Designing a minibinder against a CdiI immunity protein domain

The target is a CdiI immunity protein domain-containing protein from Pseudomonadota.

Target sequence: MMVPNTPLVFKRMCQNFGPDLGEFVSSWEDLSLLALHNLEISEARSLAPFIEDLLSGRYSDEDLKEFWWTMPVTTVFDSGNEVRRLLQQIREALTQPPYAEKR

Starting binder, 82 residues: MSRRARSILSIIEDLDEKAESDDDEVIELARRIVEILLRKFEERLADPSAAPLEASEDEALYEPAVRVYERIEERLRRARRR

Backbone model:
Amino acid sequence: MMVPNTPLVFKRMCQNFGPDLGEFVSSWEDLSLLALHNLEISEARSLAPFIEDLLSGRYSDEDLKEFWWTMPVTTVFDSGNEVRRLLQQIREALTQPPYAEKR
Amino acid sequence: MSRRARSILSIIEDLDEKAESDDDEVIELARRIVEILLRKFEERLADPSAAPLEASEDEALYEPAVRVYERIEERLRRARRR
Repeated sequence: MMVPNTPLVFKRMCQNFGPDLGEFVSSWEDLSLLALHNLEISEARSLAPFIEDLLSGRYSDEDLKEFWWTMPVTTVFDSGNEVRRLLQQIREALTQPPYAEKR
Repeated sequence: MSRRARSILSIIEDLDEKAESDDDEVIELARRIVEILLRKFEERLADPSAAPLEASEDEALYEPAVRVYERIEERLRRARRR
């Protein structure tokens, strides 16, 4: 099952997943920060609704793996569980400064 | 320079730009990211089994990452004085 309307900002984030980035960092948390590194804060925030939809329970691990394969990435995950974990870490990063909206 | 090295250099250049931000939280983010890079570079440079080309590229990237880190630390010290 493919997500029908992927934001361009999400695709730009995906372009950060070059051939060696995952091998260079040692944790999903670090990887999520590097994925967002070149996005303006407002751009990164705009990802939150889309990422919440991907994590909504509507998509299986296989759905997420197939979706990731359609993105402009060169990092290939062995399972959709890995895609889900990455998205969870990006969601968590978006709840933290500087991405979190100030209260 | 390899594709890996160019990608990492691009990150270092972005962090250098973030170090000039007016938003202290952006500067703090840059500090977190450069610390990730420095920690990994130090691990890799200490590894005697590293391939020579990769070790040479890591050395070339380490120095500018350290310079960016030092600039970030200075910006954070200035922010604390405000």

Every structure and ranking below was computed by a structure prediction model, and none has been tested at the bench.

1. The first variant carried one mutation, Leu29Ala, in the binder's second helix. It ranked worse than the parent, here the starting design, in the prediction. Leu29 had rested against the target's Pro98 and Tyr99, whereas the smaller Ala29 reached only Pro98. Nearby, the binder's Val26 also lost its contact with Pro98, although Arg32 gained a hydrogen bond to the backbone of the target's Pro97. A likely reason for the drop is the nonpolar surface lost with the leucine side chain. The parent stayed as it was.

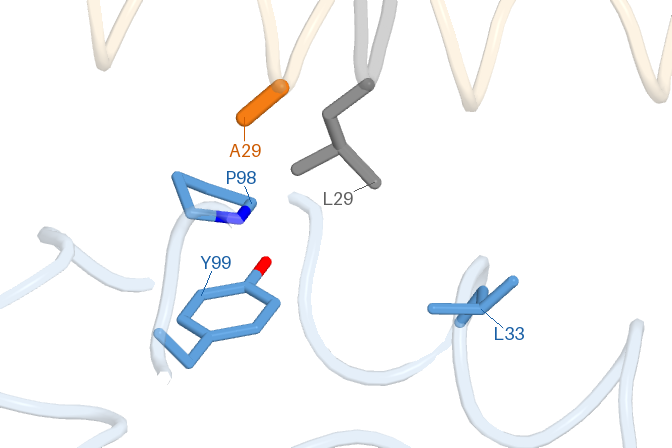
Close-up of Leu29Ala near the target's Leu33, Pro98 and Tyr99, with the old side chain in gray, the new one in orange and the target's residues in blue. Only one of the repeated predictions is pictured each time, with dashes for its possible hydrogen bonds; some don't hold up in repeat predictions, and the text doesn't count them.

2. The next variant combined Leu29Ala/Arg31Glu/Ile36Ala/Lys40Ile, all in helix 2. It came out ahead of the parent in the prediction, so all four mutations were carried forward. Lys40 had touched only the target's Phe24; Ile40 lay against Phe24, Val25, Asp30 and Leu34. Ala36 kept the old contact with Asp30 and added Leu33, and Ala29 touched Ile41 and Tyr99. Residue 31 had no steady target contact before or after. Elsewhere, the binder's Arg3 and Glu25 formed salt bridges with the target's Asp20 and Arg45. A nonpolar side chain plausibly suits the greasy surroundings of residue 40 better than a charged one, but the four mutations were not separated. Leu29Ala alone had ranked worse, so the gain depended on its companions.

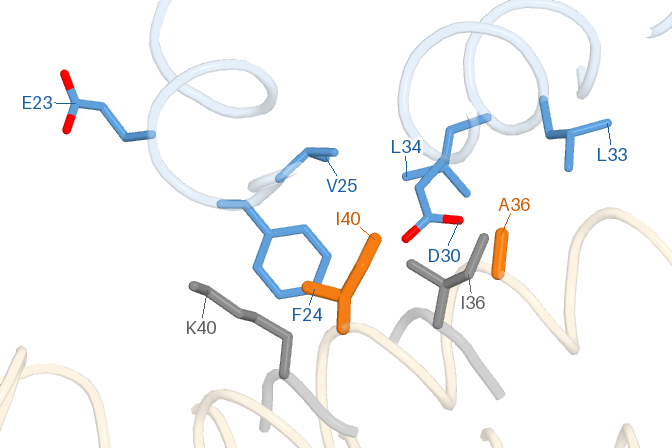
Close-up of Lys40Ile and Ile36Ala beside the target's Glu23, Phe24, Val25, Asp30, Leu33 and Leu34.

3. Ile8Leu in helix 1 was joined with Arg32Lys/Ala36Val/Glu43Asp in helix 2. The variant came out level with the parent in the prediction and was not adopted. Leu8 still covered the target's Phe24, as one nonpolar side chain replacing another of the same size might be expected to do. Lys32 kept Pro98 but lost Leu33 and a hydrogen bond to the backbone of Pro97. Val36 added a contact with Leu34, while Asp43 lost the hydrogen bond that Glu43 had made to the target's Ser26. Gains and losses may have offset each other.

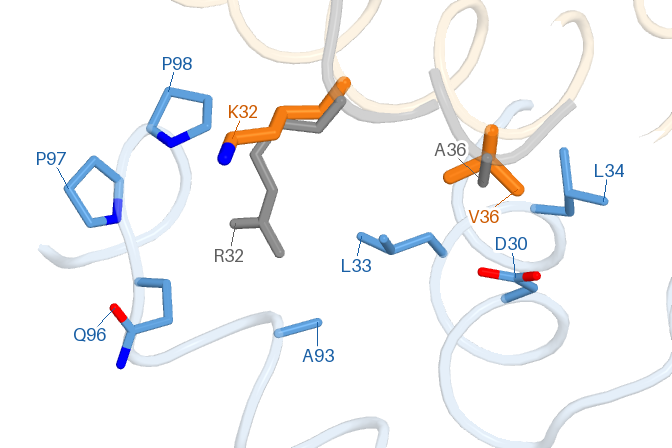
Close-up of Arg32Lys and Ala36Val near the target's Asp30, Leu33, Leu34, Ala93, Gln96, Pro97 and Pro98.

4. Lys18Thr in helix 1 was tried with Ile33Tyr/Ala36Glu in helix 2. This variant ranked far worse than the parent in the prediction, and the parent was kept. The model could no longer place the binder on the target with confidence, so there are no new contacts to interpret. In the parent, Lys18 hydrogen-bonded to the backbone of the target's His37, Ile33 sat against Leu34 and His37, and Ala36 touched Asp30 and Leu33. One plausible problem is that Glu36 would have brought a negative charge close to Asp30, but the three mutations cannot be told apart.

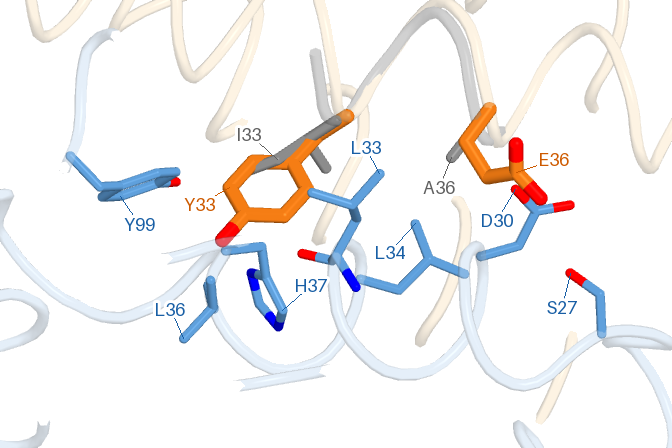
Close-up of Ile33Tyr and Ala36Glu, with the variant laid onto the earlier design's pose, near the target's Ser27, Asp30, Leu33, Leu34, Leu36, His37 and Tyr99.

5. Arg39Lys, a single mutation in helix 2, preserved the positive charge. Even so, the variant ranked worse in the prediction and was set aside. Lys39 kept the salt bridge that Arg39 had made with the target's Asp30. The recorded losses lay elsewhere: the binder's Ala29 came away from Ile41, Arg32 from Pro98 and Ala36 from Asp30. Those small shifts accompanied the drop, but the contacts do not show why lysine should cause them.

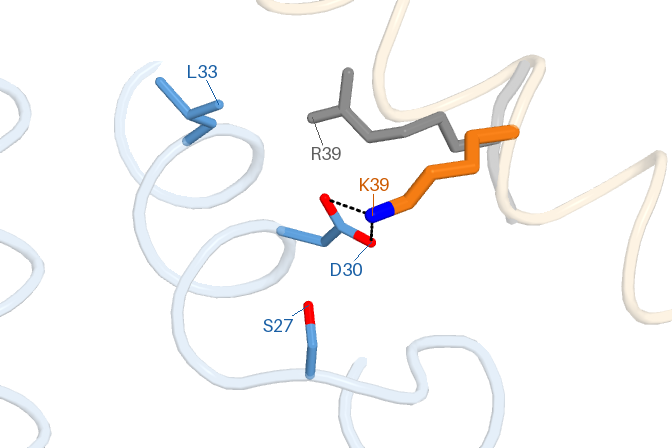
Close-up of Arg39Lys beside the target's Ser27, Asp30 and Leu33.

6. Here Val26Ala/Arg32Gln/Arg44Phe in helix 2 were combined with Asp58Pro in helix 3. In the prediction the variant was on a par with the parent, which remained in place. Gln32 held on to the hydrogen bond to the backbone of the target's Pro97 and the contact with Pro98, but lost Leu33. Phe44 still lay against Phe24, as Arg44 had. Residue 26 grazed Ile41 in both versions, and Pro58 lost only a marginal contact with Phe24. The binder's Arg4 gained a salt bridge with the target's Glu23, while Ala36 and Ile40 each lost a contact. Polar Gln32 could still hydrogen-bond, which may have helped limit the cost.

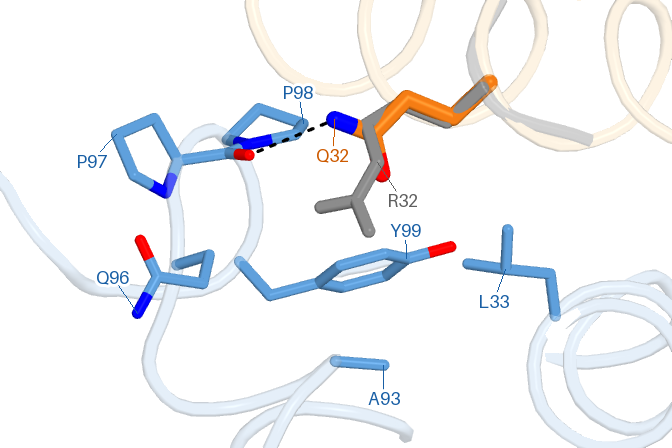
Close-up of Arg32Gln near the target's Leu33, Ala93, Gln96, Pro97, Pro98 and Tyr99.

7. Three helix 2 mutations, Val26Ile/Arg32Tyr/Glu43Ala, came next. The variant fell far behind the parent in the prediction and was dropped. Tyr32 touched the target's Pro97 and Pro98, but the arginine's contact with Leu33 and its hydrogen bond to the backbone of Pro97 were gone. Ala43 could not replace Glu43's hydrogen bond to Ser26, and Ile26 still only grazed Ile41. Similar losses at residues 32 and 43 had cost nothing overall in the third variant, so these contacts do not explain so large a drop.

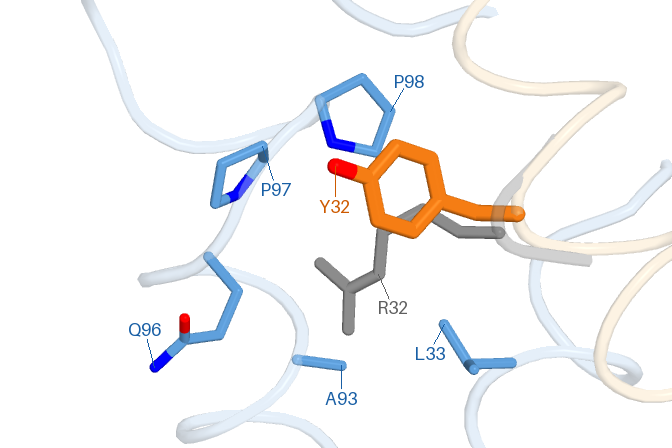
Close-up of Arg32Tyr near the target's Leu33, Ala93, Gln96, Pro97 and Pro98.

8. Ile72Ala was a single mutation in helix 3, away from the interface. The variant ranked better in the prediction, and Ala72 was carried forward. Neither Ile72 nor Ala72 had a steady contact with the target. Three contacts made by other binder residues even disappeared: Ala29 with Ile41, Arg32 with Pro98, and Ile40 with Leu34. The interface therefore offers no explanation. The result is a reminder that a residue far from the target can still affect a predicted ranking.

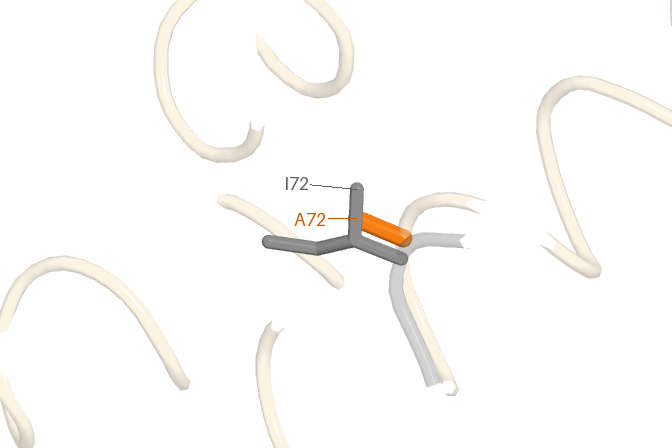
Close-up of Ile72Ala, with no target residue near enough to be drawn.

9. Ser7Thr in helix 1 was joined with Val26Ser/Glu35Lys in helix 2. The variant came out ahead in the prediction, and all three mutations joined the parent. Thr7 kept both the contact and the hydrogen bond that Ser7 had made with the target's Asp20, which fits the hydroxyl group the two side chains share. Ser26 still only grazed Ile41, and residue 35 touched nothing on the target in either form. Elsewhere, the binder's Lys18 gained a hydrogen bond to the backbone of Leu39, and Arg32 gained one to the backbone of Ala93. Which mutation brought the improvement is unknown.

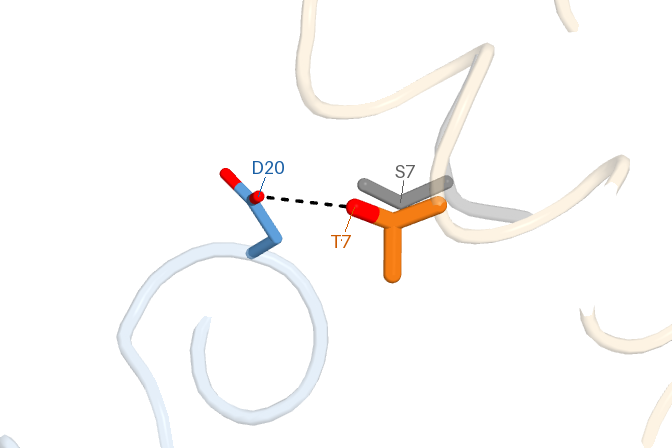
Close-up of Ser7Thr beside the target's Asp20.

10. This variant changed four helix 2 residues: Glu25Asp/Glu28Gln/Arg32Met/Ala36Val. The prediction put it level with the parent, and none of the four was kept. Asp25 retained the salt bridge with the target's Arg45 and exchanged the one with Lys102 for another with Arg103, as its unchanged negative charge allows. Gln28 stayed against Pro98. Met32 gave up hydrogen bonds to the backbone of Ala93, Gln96 and Pro97, but touched Leu33, Pro98 and Tyr99. Val36 made firmer contact with Asp30, Leu33 and Leu34 than Ala36 had.

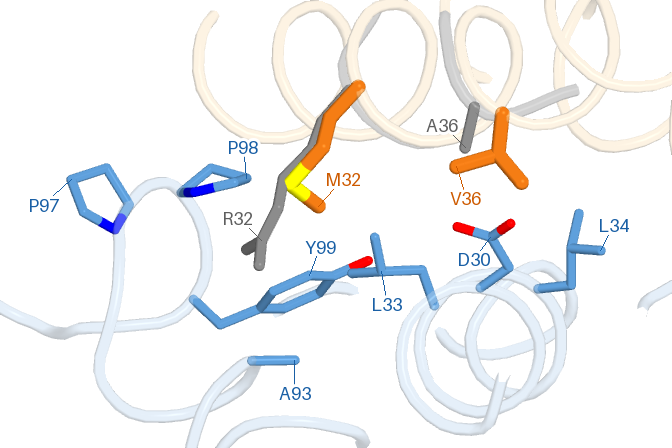
Close-up of Arg32Met and Ala36Val near the target's Asp30, Leu33, Leu34, Ala93, Pro97, Pro98 and Tyr99.

11. Ile11Val/Lys18Ala in helix 1 were paired with Arg32Ile/Ala36Val in helix 2. The variant ranked worse in the prediction, leaving the parent unchanged. Val11 kept the target's His37 and added Leu21. Ala18, however, lost Lys18's contact with His37 and its hydrogen bond to the backbone of Leu39. Ile32 kept only Leu33, without the arginine's hydrogen bonds, while Val36 touched Asp30 and Leu34. The short, nonpolar Ala18 could not hydrogen-bond through its side chain, which may have contributed, though the drop cannot be assigned to one mutation.

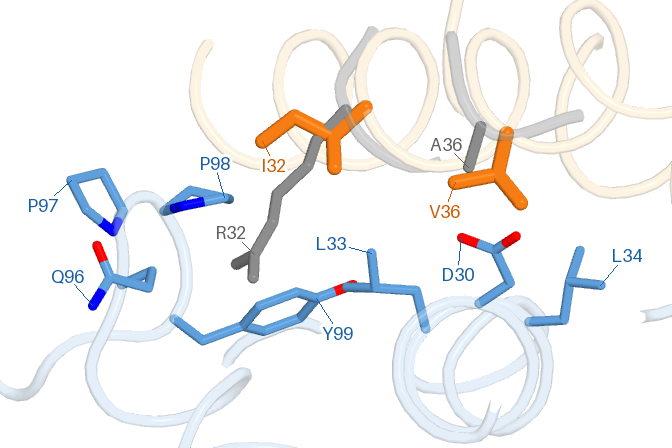
Close-up of Arg32Ile and Ala36Val near the target's Asp30, Leu33, Leu34, Gln96, Pro97, Pro98 and Tyr99.

12. Ile40Trp, alone in helix 2, put a large aromatic side chain where isoleucine had been. It came out behind in the prediction and was rejected. Trp40 stayed against the target's Phe24 and Val25 and gained a hydrogen bond to the backbone of Phe24, but lost Asp30. Away from the mutation, the binder's Arg32 lost its contact with Ala93 and its hydrogen bond to that residue's backbone. Tryptophan's bulk may have disturbed the fit, outweighing the added hydrogen bond.

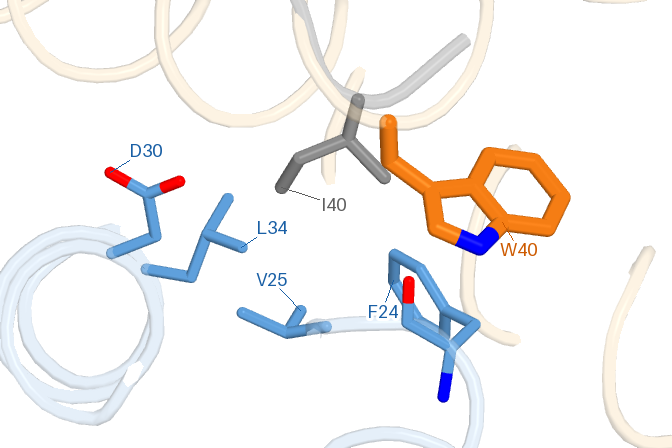
Close-up of Ile40Trp beside the target's Phe24, Val25, Asp30 and Leu34.

13. Lys18Phe in helix 1 was combined with Ser26Ala/Arg32Pro in helix 2. In the prediction this variant ranked below the parent, which was retained. Phe18 touched the target's Asn38 and Leu39 but lost His37 and the hydrogen bond to the backbone of Leu39. Pro32 reached only Pro98. Ala26 lost a marginal contact with Ile41, and the binder's Glu25 lost its salt bridge with Arg45. Two side chains able to hydrogen-bond had been replaced by nonpolar ones, a possible cause, but their effects were not separated.

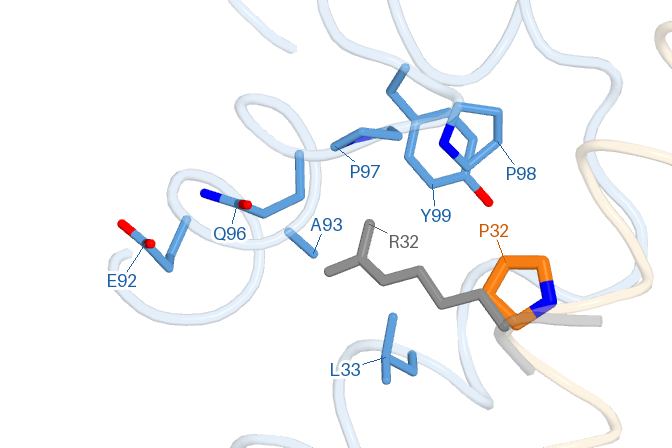
Close-up of Arg32Pro near the target's Leu33, Glu92, Ala93, Gln96, Pro97, Pro98 and Tyr99.

14. Ile8Gln tested a polar side chain in helix 1. The variant ranked worse in the prediction and went no further. Gln8 still lay against the target's Phe24, so the contact survived but its character changed. A polar side chain is probably a poorer partner for an aromatic ring than isoleucine. The binder's Arg32 also lost its contact with Ala93 and its hydrogen bond to the backbone of Gln96.

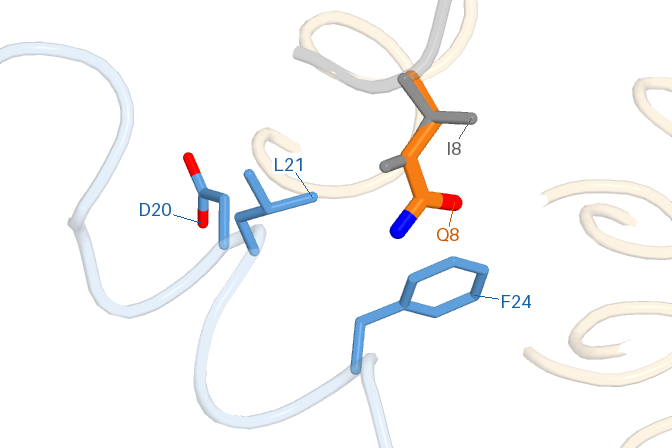
Close-up of Ile8Gln beside the target's Asp20, Leu21 and Phe24.

15. Arg3Lys/Ile8Met in helix 1 were joined with Glu25Arg/Ile33Ser in helix 2. The variant came out behind the parent in the prediction, and none of its mutations was kept. Lys3 lost the salt bridge with the target's Asp20 and only grazed it. Met8 remained on Phe24. Arg25 gave up salt bridges with Arg45 and Lys102 and, despite new hydrogen bonds to the backbone of Pro98, Tyr99 and Ala100, sat close to Lys102. Ser33 exchanged contacts with Leu33 and Leu34 for a hydrogen bond to the backbone of Leu33. Repulsion between Arg25 and Lys102 is one likely cost among several.

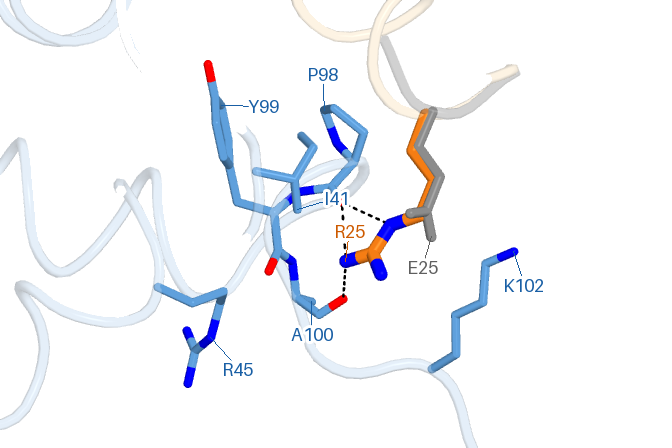
Close-up of Glu25Arg near the target's Ile41, Arg45, Pro98, Tyr99, Ala100 and Lys102.

16. The last variant joined Glu25Ala/Arg32Ile in helix 2 with Ser56Ala in helix 3. It matched the parent in the prediction, so the parent stood. Ala25 kept the target's Ile41 but lost Pro98 and both salt bridges, with Arg45 and Lys102. Ile32 kept Leu33 and lost its hydrogen bonds to the backbone of Ala93, Gln96 and Pro97. Residue 56 touched nothing on the target in either form. Why such visible losses carried no net cost is not clear from the contacts.

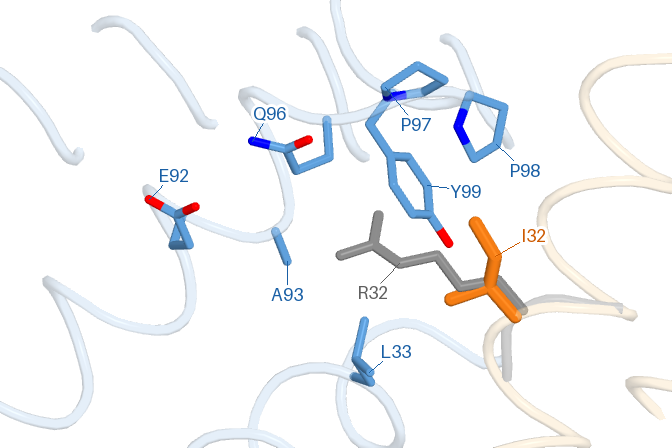
Close-up of Arg32Ile near the target's Leu33, Glu92, Ala93, Gln96, Pro97, Pro98 and Tyr99.

The best design was therefore the parent established by the ninth variant. It carried Ser7Thr/Val26Ser/Leu29Ala/Arg31Glu/Glu35Lys/Ile36Ala/Lys40Ile/Ile72Ala and ranked far better than the starting design in the prediction.

Final binder: MSRRARTILSIIEDLDEKAESDDDESIEAAERIVKALLRIFEERLADPSAAPLEASEDEALYEPAVRVYERAEERLRRARRR

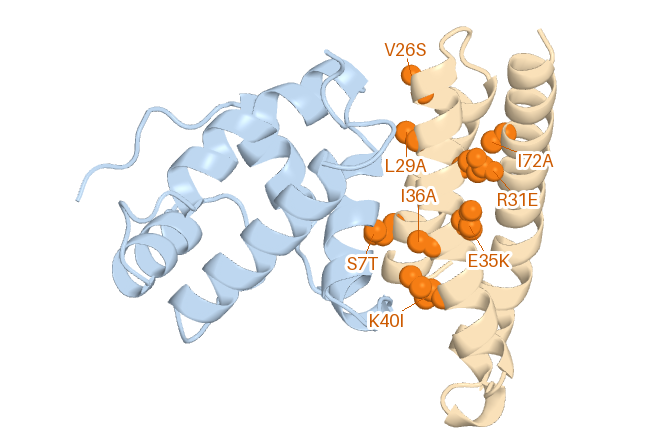
The whole final complex, with the target in pale blue, the binder in pale orange and the side chains that differ from the start shown as orange spheres.

What this target wants from a binder

The predictions favored a nonpolar patch facing the target's Phe24. At binder residue 8, isoleucine served well, leucine was tolerated within a group, and glutamine alone ranked worse. At residue 40, isoleucine arrived with a successful group, while tryptophan alone ranked worse: nonpolar, but not too bulky. Residue 33 is probably best left as isoleucine, since both variants with a polar replacement fell behind, though never in isolation.

Charge mattered around this patch. Arg39 faced the target's Asp30, and even lysine ranked worse there. Arg3 and Thr7 both engaged Asp20. Lys18 is worth keeping for its hydrogen bond to the target's backbone: all three variants that replaced it ranked lower, always alongside other mutations. At residue 25, near Arg45 and Lys102, aspartate and alanine were tolerated within groups, but a positive charge is best avoided.

Small side chains suited residue 36: alanine belonged to the best design and valine added no clear benefit, while glutamate appeared only in a variant that failed badly. Residue 32 was more forgiving than its many contacts suggest, as lysine, glutamine, methionine and isoleucine each appeared in variants level with the parent. Finally, Ile72Ala ranked better without touching the target, so positions outside the interface deserve testing too.